Designing a nanobody against an archaeal ABM domain protein

An arginine on one of the target's helices is the landmark of this site, with the starting nanobody touching both its side chain and its backbone. Nearby lie a hydrophobic patch, an acidic stretch of helix and a loop leading into a strand. The target is an ABM domain-containing protein from Methanosarcinaceae, possibly one domain of a longer chain.

Target sequence: MTIRVVAKNQVKPEKVQEFMGLCKNLVEETLKEEGCIEYGVYQELENPEALTMLEEWKDESSLDEHLKSNHFREIFPLLSECLEKETEISICRKKL

Starting nanobody: EVQLVESGGGLVQAGGSLRLSCVASGITLSEYGAAWYRQPPGNERDWVATILRRGPDYADSVKGRFTVSRDNAKNTLYLQMNSLEPEDTATYYCWDWRASIWGQGTLVTVSS

The two are predicted to dock like this:
Amino acid sequence: MTIRVVAKNQVKPEKVQEFMGLCKNLVEETLKEEGCIEYGVYQELENPEALTMLEEWKDESSLDEHLKSNHFREIFPLLSECLEKETEISICRKKL
Amino acid sequence: EVQLVESGGGLVQAGGSLRLSCVASGITLSEYGAAWYRQPPGNERDWVATILRRGPDYADSVKGRFTVSRDNAKNTLYLQMNSLEPEDTATYYCWDWRASIWGQGTLVTVSS
């Protein structure tokens, strides 16, 4: 039923602080969304430039509403300017 | 290697139409958020349209004039632009949130 999203980002070392600043705003607004169960940014312990968004959504409709939101449309493209390479995104349905 | 390649831009008179294409390679375009953005000369990049599994959504400035669509067999996102206005002049970019990458862009110039 719920949707888990894992978005792995490899951030340019000099852009980590900027990336985190953009993410703070994105997280704050996203957590206000009715269908958002979990939304956070996690830094790998052994690779500080690797920053992962871990998200959980009530259903596919809730994820759709997130993707249509102003905070997603405005902020997420700006995050790509901080990256070394393309974000790896997995969208998963919880099975167990 | 993941690539998004936009094409179909050009010079067109106000009131005219263009159809933009974005061909993806190295990934399959996501049903969860492929989009068009545009960057007017000297300005920031603006959201134009997103196609979601449940249907498209449009910026107010283009609603009723632009139509986003996709052809999964060709791994291609389209933007049909009708009733073009000089304010639509911009470089148009394809974007896929799943891969979080930008295409190279295609320039659309609308003359009065």
């Amino acid at each position: 039923m719920t949707i888990r999203v894992v978005a792995k980002n490899q951030v340019k070392p000099e852009k980590v602080q900027e990336f985190m600043g953009l993410c703070k705003n994105l997280v704050e607004e996203t957590l206000k969304e009715e269908g958002c169960i979990e939304y956070g940014v996690y830094q790998e312990l052994e690779n500080p430039e690797a920053l992962t968004m871990l998200e959980e959504w009530k259903d596919e409709s809730s994820l759709d509403e997130h993707l249509k939101s102003n905070h997603f449309r405005e902020i997420f493209p700006l995050l790509s300017e901080c990256l070394e390479k393309e974000t790896e995104i997995s969208i998963c349905r919880k099975k167990l | 290697e993941v690539q998004l390649v936009e094409s179909g831009g050009g010079l067109v008179q106000a009131g005219g139409s263009l159809r933009l294409s974005c061909v993806a390679s190295g990934i399959t375009l996501s049903e969860y958020g492929a989009a068009w953005y545009r960057q007017p000369p000297g300005n920031e990049r603006d959201w134009v349209a997103t196609i979601l599994r449940r249907g498209p959504d449009y910026a107010d400035s283009v609603k009723g004039r632009f139509t986003v669509s996709r052809d999964n067999a060709k791994n291609t996102l389209y933007l049909q632009m009708n009733s073009l206005e000089p304010e639509d002049t911009a470089t148009y970019y394809c974007w896929d949130w799943r891969a979080s990458i930008w295409g190279q862009g295609t320039l659309v110039t609308v003359s009065s």

All structures and binding effects here are computed, and none has been measured. Residues are numbered sequentially along each chain, without an antibody numbering scheme. Edits are always to the nanobody, and each variant is built on and compared with the running best, initially the starting design.

The arginine is the target's R73, met by the nanobody's Y37, W47 and D57. In the CDR3 loop, W95 rests on the target's F72 and F76, while W97 reaches the target's V5, L67, F72, I89 and I91.

What does L52F do in CDR2? The predicted effect is strongly negative. The leucine lies against the target's D64, L67 and K68, whereas the variant cannot be placed on the target with confidence. Both side chains are hydrophobic, so the likely difficulty is fitting a broad, rigid ring against this helix.

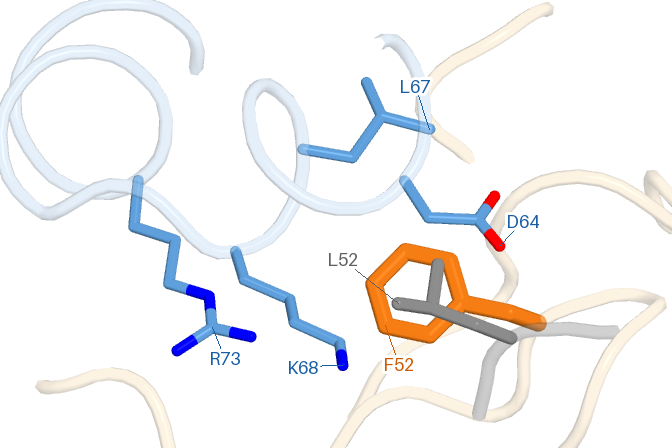
L52F beside the target's D64, L67, K68 and R73, with the old side chain in gray, the new one in orange and target residues in blue. Dashes in these pictures mark polar contacts in a single prediction; the text goes by what most predictions agree on, which may be fewer bonds.

How does Y32K fare in CDR1? Its predicted effect is also strongly negative. The tyrosine covers the target's L63, L67 and I91, and with lysine no reliable complex emerges. A flexible, charged chain is probably a poor substitute for a ring on these nonpolar residues.

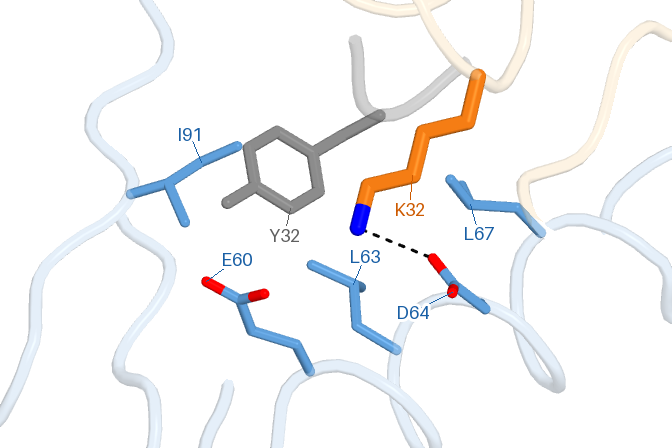
Y32K with the target's E60, L63, D64, L67 and I91.

What about Y32P at the same position? Again the predicted effect is strongly negative, and the binding mode is uncertain. Proline is nonpolar, but it is short and constrains the backbone. Taken together, the two replacements suggest that this patch needs the reach and flat face of the tyrosine.

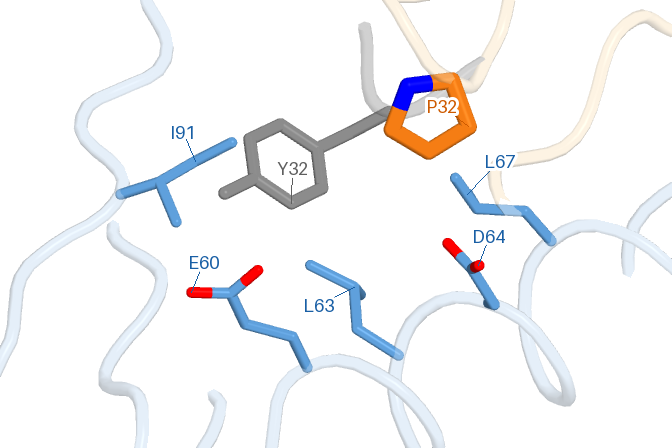
Y32P with the target's E60, L63, D64, L67 and I91.

What follows from D57V in CDR2? The variant has a strongly negative predicted effect. The aspartate touches the target's K68 and forms a salt bridge with its R73. Valine cannot pair with either positive charge, which may be why the model finds no convincing placement.

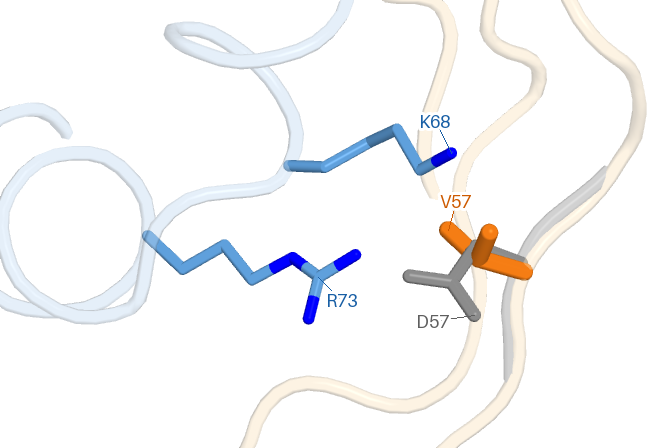
D57V near the target's K68 and R73, with the variant laid onto the earlier pose.

How do T50W/S100T, in CDR2 and CDR3, work together? The predicted effect is negative. T50 only grazes the target's R73, while the tryptophan presses on both F72 and R73. Position 100 trades a hydrogen bond to the target's T87 for contact with L83, K85 and E86. Meanwhile the nanobody's V2, W95 and W97 lose touch with the target's E86, F72 and V5, respectively, so the new packing may displace the old.

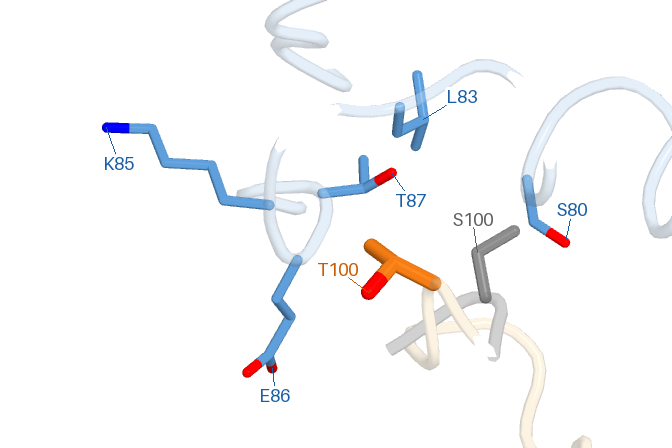
The S100T edit of T50W/S100T by the target's L83, K85, E86 and T87, with the old binder laid onto the new pose.

And S100T alone? The predicted effect is neutral, so the starting design remains the running best. Threonine again meets the target's L83, K85 and E86, and a hydrogen bond to the E86 backbone replaces the one to T87. This looks like an even exchange, and it points to T50W as the likely burden in the previous pair.

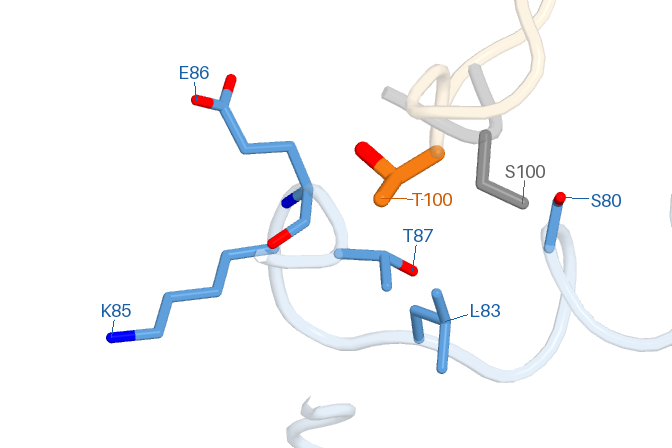
S100T alone by the target's L83, K85, E86 and T87, with the old binder laid onto the new pose.

What happens with D57E/S100L? The pair's predicted effect is strongly negative, with no dependable complex to inspect. Glutamate keeps the charge that pairs with the target's R73 but carries it farther out, and leucine lacks the hydroxyl that bonds to the target's T87. Either change could be responsible.

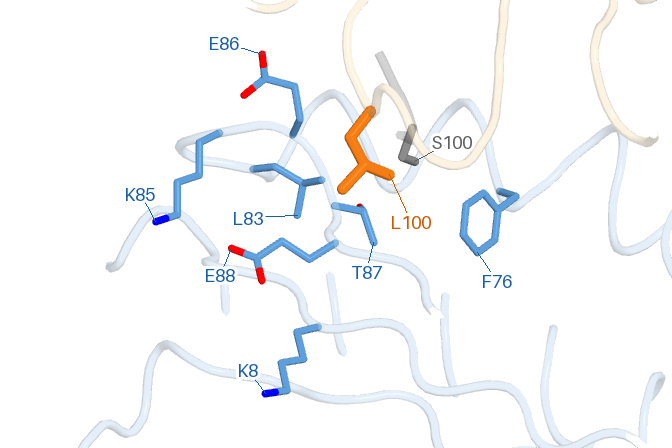
The S100L edit of D57E/S100L near the target's F76, L83, E86 and T87, with the variant laid onto the earlier pose.

What does G33A do in CDR1? The predicted effect is strongly positive, and this variant becomes the running best. Glycine hardly reaches the target's L67, while alanine's methyl group rests against it. The nanobody's Y32 gains a hydrogen bond to the target's E60, and its R53 adds packing on E60 and a salt bridge to D64, although R98 slips off the target's I89. The methyl plausibly fills a small gap and steadies the loop.

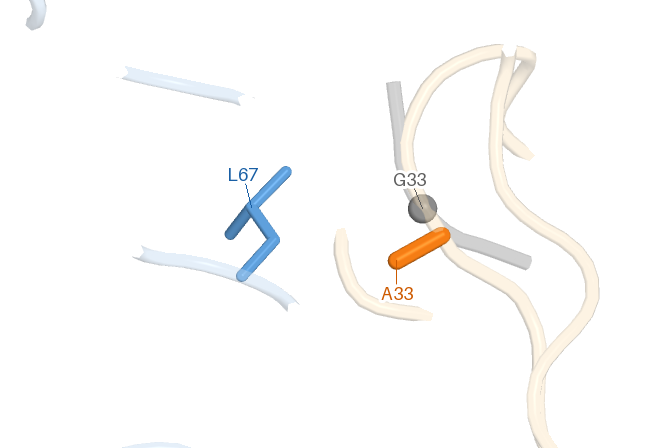
G33A next to the target's L67.

Where does R53N/D57E, both in CDR2, lead? It leads to a strongly negative predicted effect. R53 forms salt bridges with the target's E60 and D64, which asparagine scarcely contacts. The longer acid at 57 switches its salt bridge from the target's R73 to K68, and the nanobody's Y32 loses its bond to E60. Disrupted charge pairing is a reasonable explanation, though the cost cannot be divided between the edits.

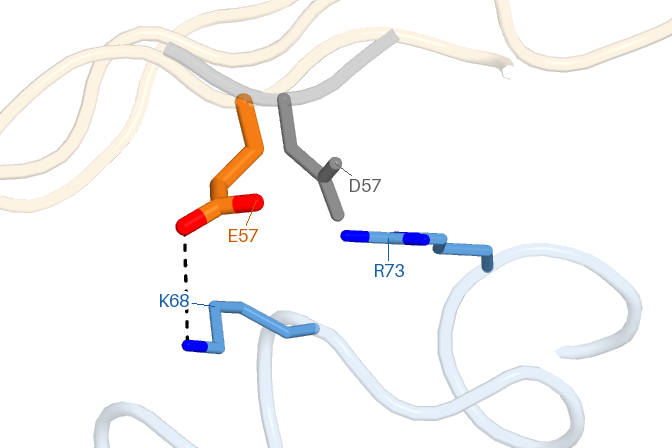
The D57E edit of R53N/D57E with the target's K68 and R73.

What comes of R98E in CDR3? Here the predicted effect is positive, and the edit joins G33A in the running best. The arginine only brushes the target's T87 and I89, whereas glutamate lies against I91, presumably through its nonpolar stem. The nanobody's S100 gains a hydrogen bond to the target's S80, while Y32 loses its bond to E60. Glutamate forms no salt bridge, so the contacts do not show whether reversing the charge matters.

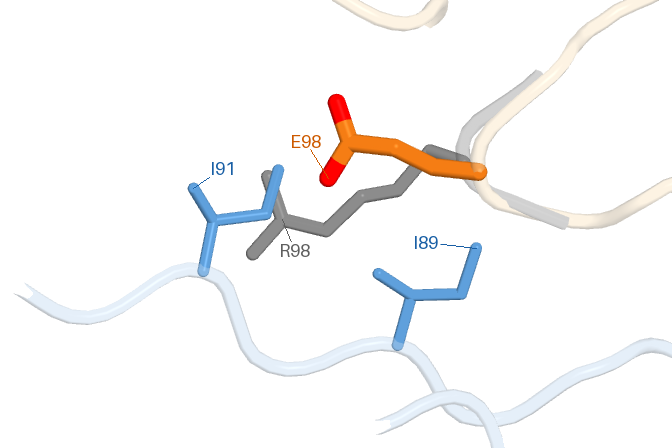
R98E with the target's I89 and I91.

How does I101Q fare, also in CDR3? Its predicted effect is negative. Isoleucine leans on the target's E86, while glutamine makes only glancing contact with S80, K85 and E86. The nanobody's S100 also shifts a hydrogen bond from the target's S80 to T87. Even a charged residue offers carbon atoms to pack against, and isoleucine seems to use them better.

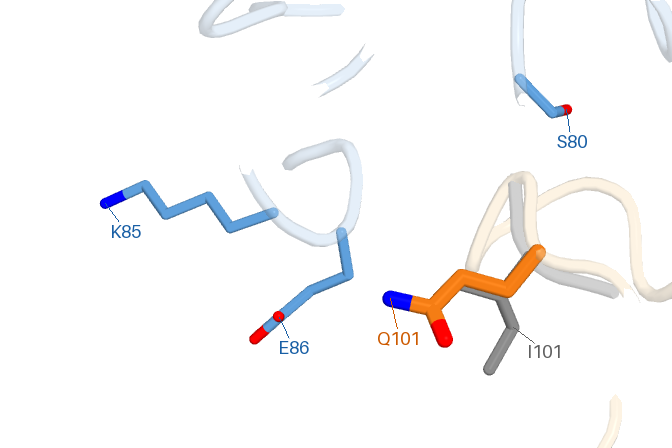
I101Q with the target's S80, K85 and E86.

What is the result of R54S/S100N? The predicted effect is positive, and both edits are carried into the running best. At 54, a salt bridge to the target's D64 and a hydrogen bond to S61 give way to a hydrogen bond to D64. Asparagine at 100 keeps the backbone bond to the target's S80, packs against F76 and S80, and bonds to the F76 backbone, an interaction well suited to its amide.

Elsewhere, the nanobody's L52 and A99 gain contact with the target's D64 and E86, respectively. Its Y37, R45 and W95 lose interactions with the target's P77, E81 and S80. The gain belongs to the pair, since neither edit is tested alone.

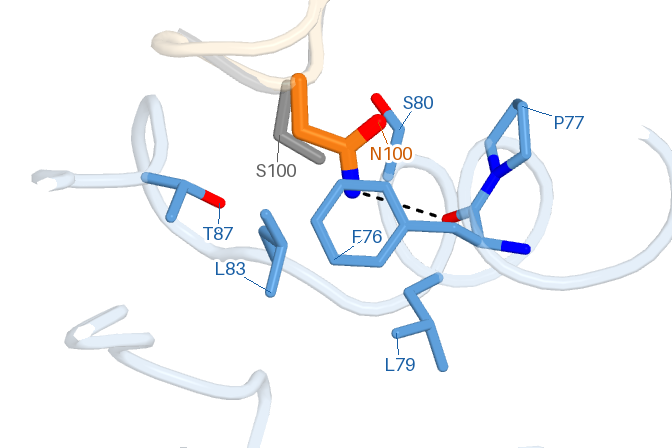
The S100N edit of R54S/S100N with the target's F76, P77, S80 and T87.

What does W95R do in CDR3? It has a strongly negative predicted effect. The tryptophan spans the target's F72, F76 and P77, and with arginine the model no longer settles on a trustworthy complex. Arginine is large too, but it probably brings an unpartnered charge to a surface suited to an aromatic ring.

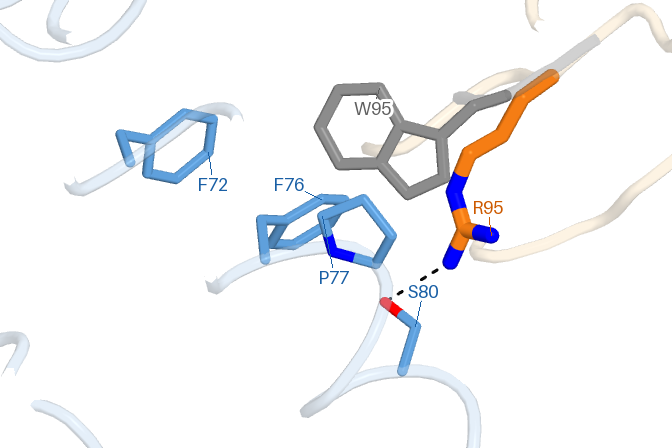
W95R with the target's F72, F76, P77 and S80.

What about I101P? The predicted effect is negative. Proline gives up isoleucine's contact with the target's E86 and only skims S80, and the neighboring W102 loses its hydrogen bond to the backbone of the target's P77. The nanobody's A33 and Y37 regain contact with the target's L67 and P77, evidently without compensating. As with glutamine, the loss of packing on E86 is a likely cause.

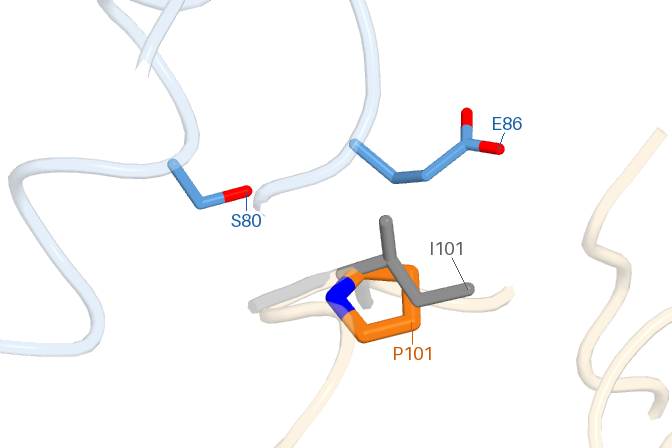
I101P with the target's S80 and E86.

How does N100I compare? Its predicted effect is strongly negative. Isoleucine touches more of the target, reaching F76, S80, L83, T87 and I89, but loses asparagine's hydrogen bonds to F76 and S80. The nanobody's W97 and A99 also come away from the target's I89 and E86, although Y37 and W95 recover interactions with P77 and S80. Hydrophobic bulk here appears to cost polar bonds and crowd the rest of CDR3.

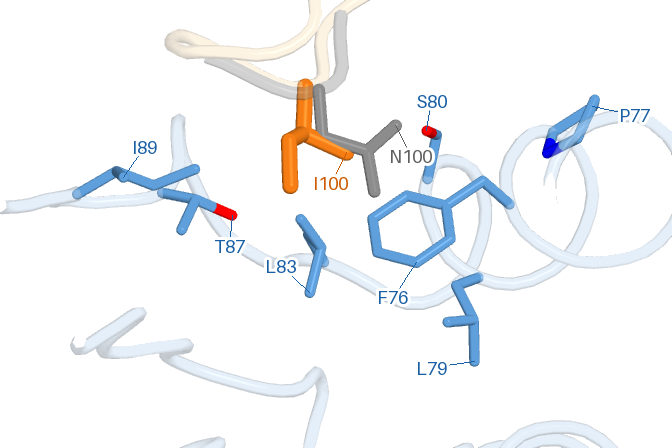
N100I with the target's F76, S80, L83, T87 and I89.

What does S54Y/N100A bring? The predicted effect is negative. Tyrosine lies against the target's D64 in place of serine's hydrogen bond. Alanine keeps the contact with the target's F76 and the backbone bond to S80, but has no amide to bond to F76. The nanobody's Y32 and Y37 gain contacts, while L52 leaves the target's D64 and K68 and W97 leaves V5. Each edit removes a hydrogen bond, so either or both may contribute.

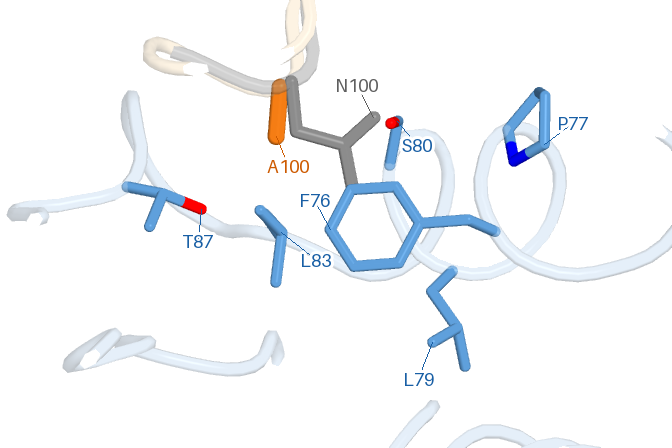
The N100A edit of S54Y/N100A with the target's F76, P77, S80 and T87.

The best design overall carries G33A/R54S/R98E/S100N. It is predicted to bind much better than the start, and its interface is modelled with confidence.

Final nanobody: EVQLVESGGGLVQAGGSLRLSCVASGITLSEYAAAWYRQPPGNERDWVATILRSGPDYADSVKGRFTVSRDNAKNTLYLQMNSLEPEDTATYYCWDWEANIWGQGTLVTVSS

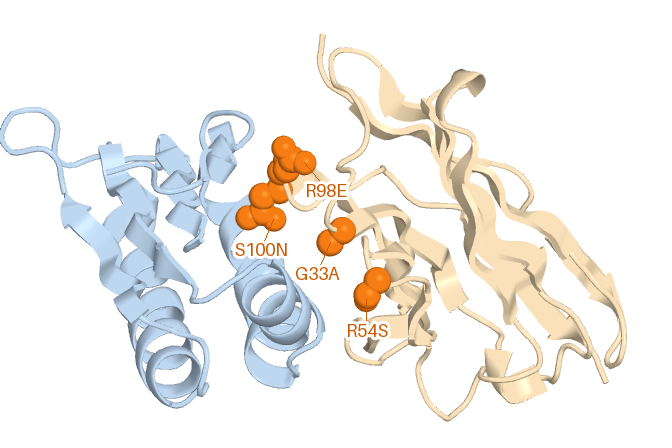
The final complex, with the target in pale blue, the nanobody in pale orange and the side chains that differ from the start as orange spheres.

For this target, the predictions favor aromatic cover of the hydrophobic patch: the nanobody's Y32 on the target's L63 and I91, and W95 on F72, F76 and P77. The nanobody's W97 stretches across much of the same patch, though it is never edited. Beside the target's L67, the predictions favor modest side chains, alanine at 33 and leucine at 52.

Around the edge, they favor keeping the nanobody's R53 opposite the target's E60 and D57 opposite R73, with glutamate at 98 by the target's I89 and I91 and isoleucine at 101 on E86. Position 100 does best with a small polar side chain, and the best design pairs asparagine there with serine at 54. The predictions argue against a positive charge at 32 or 95, proline at 32 or 101, large rings at 52 and probably 50, and hydrophobic replacements at 57 or 100 that give up salt bridges or hydrogen bonds.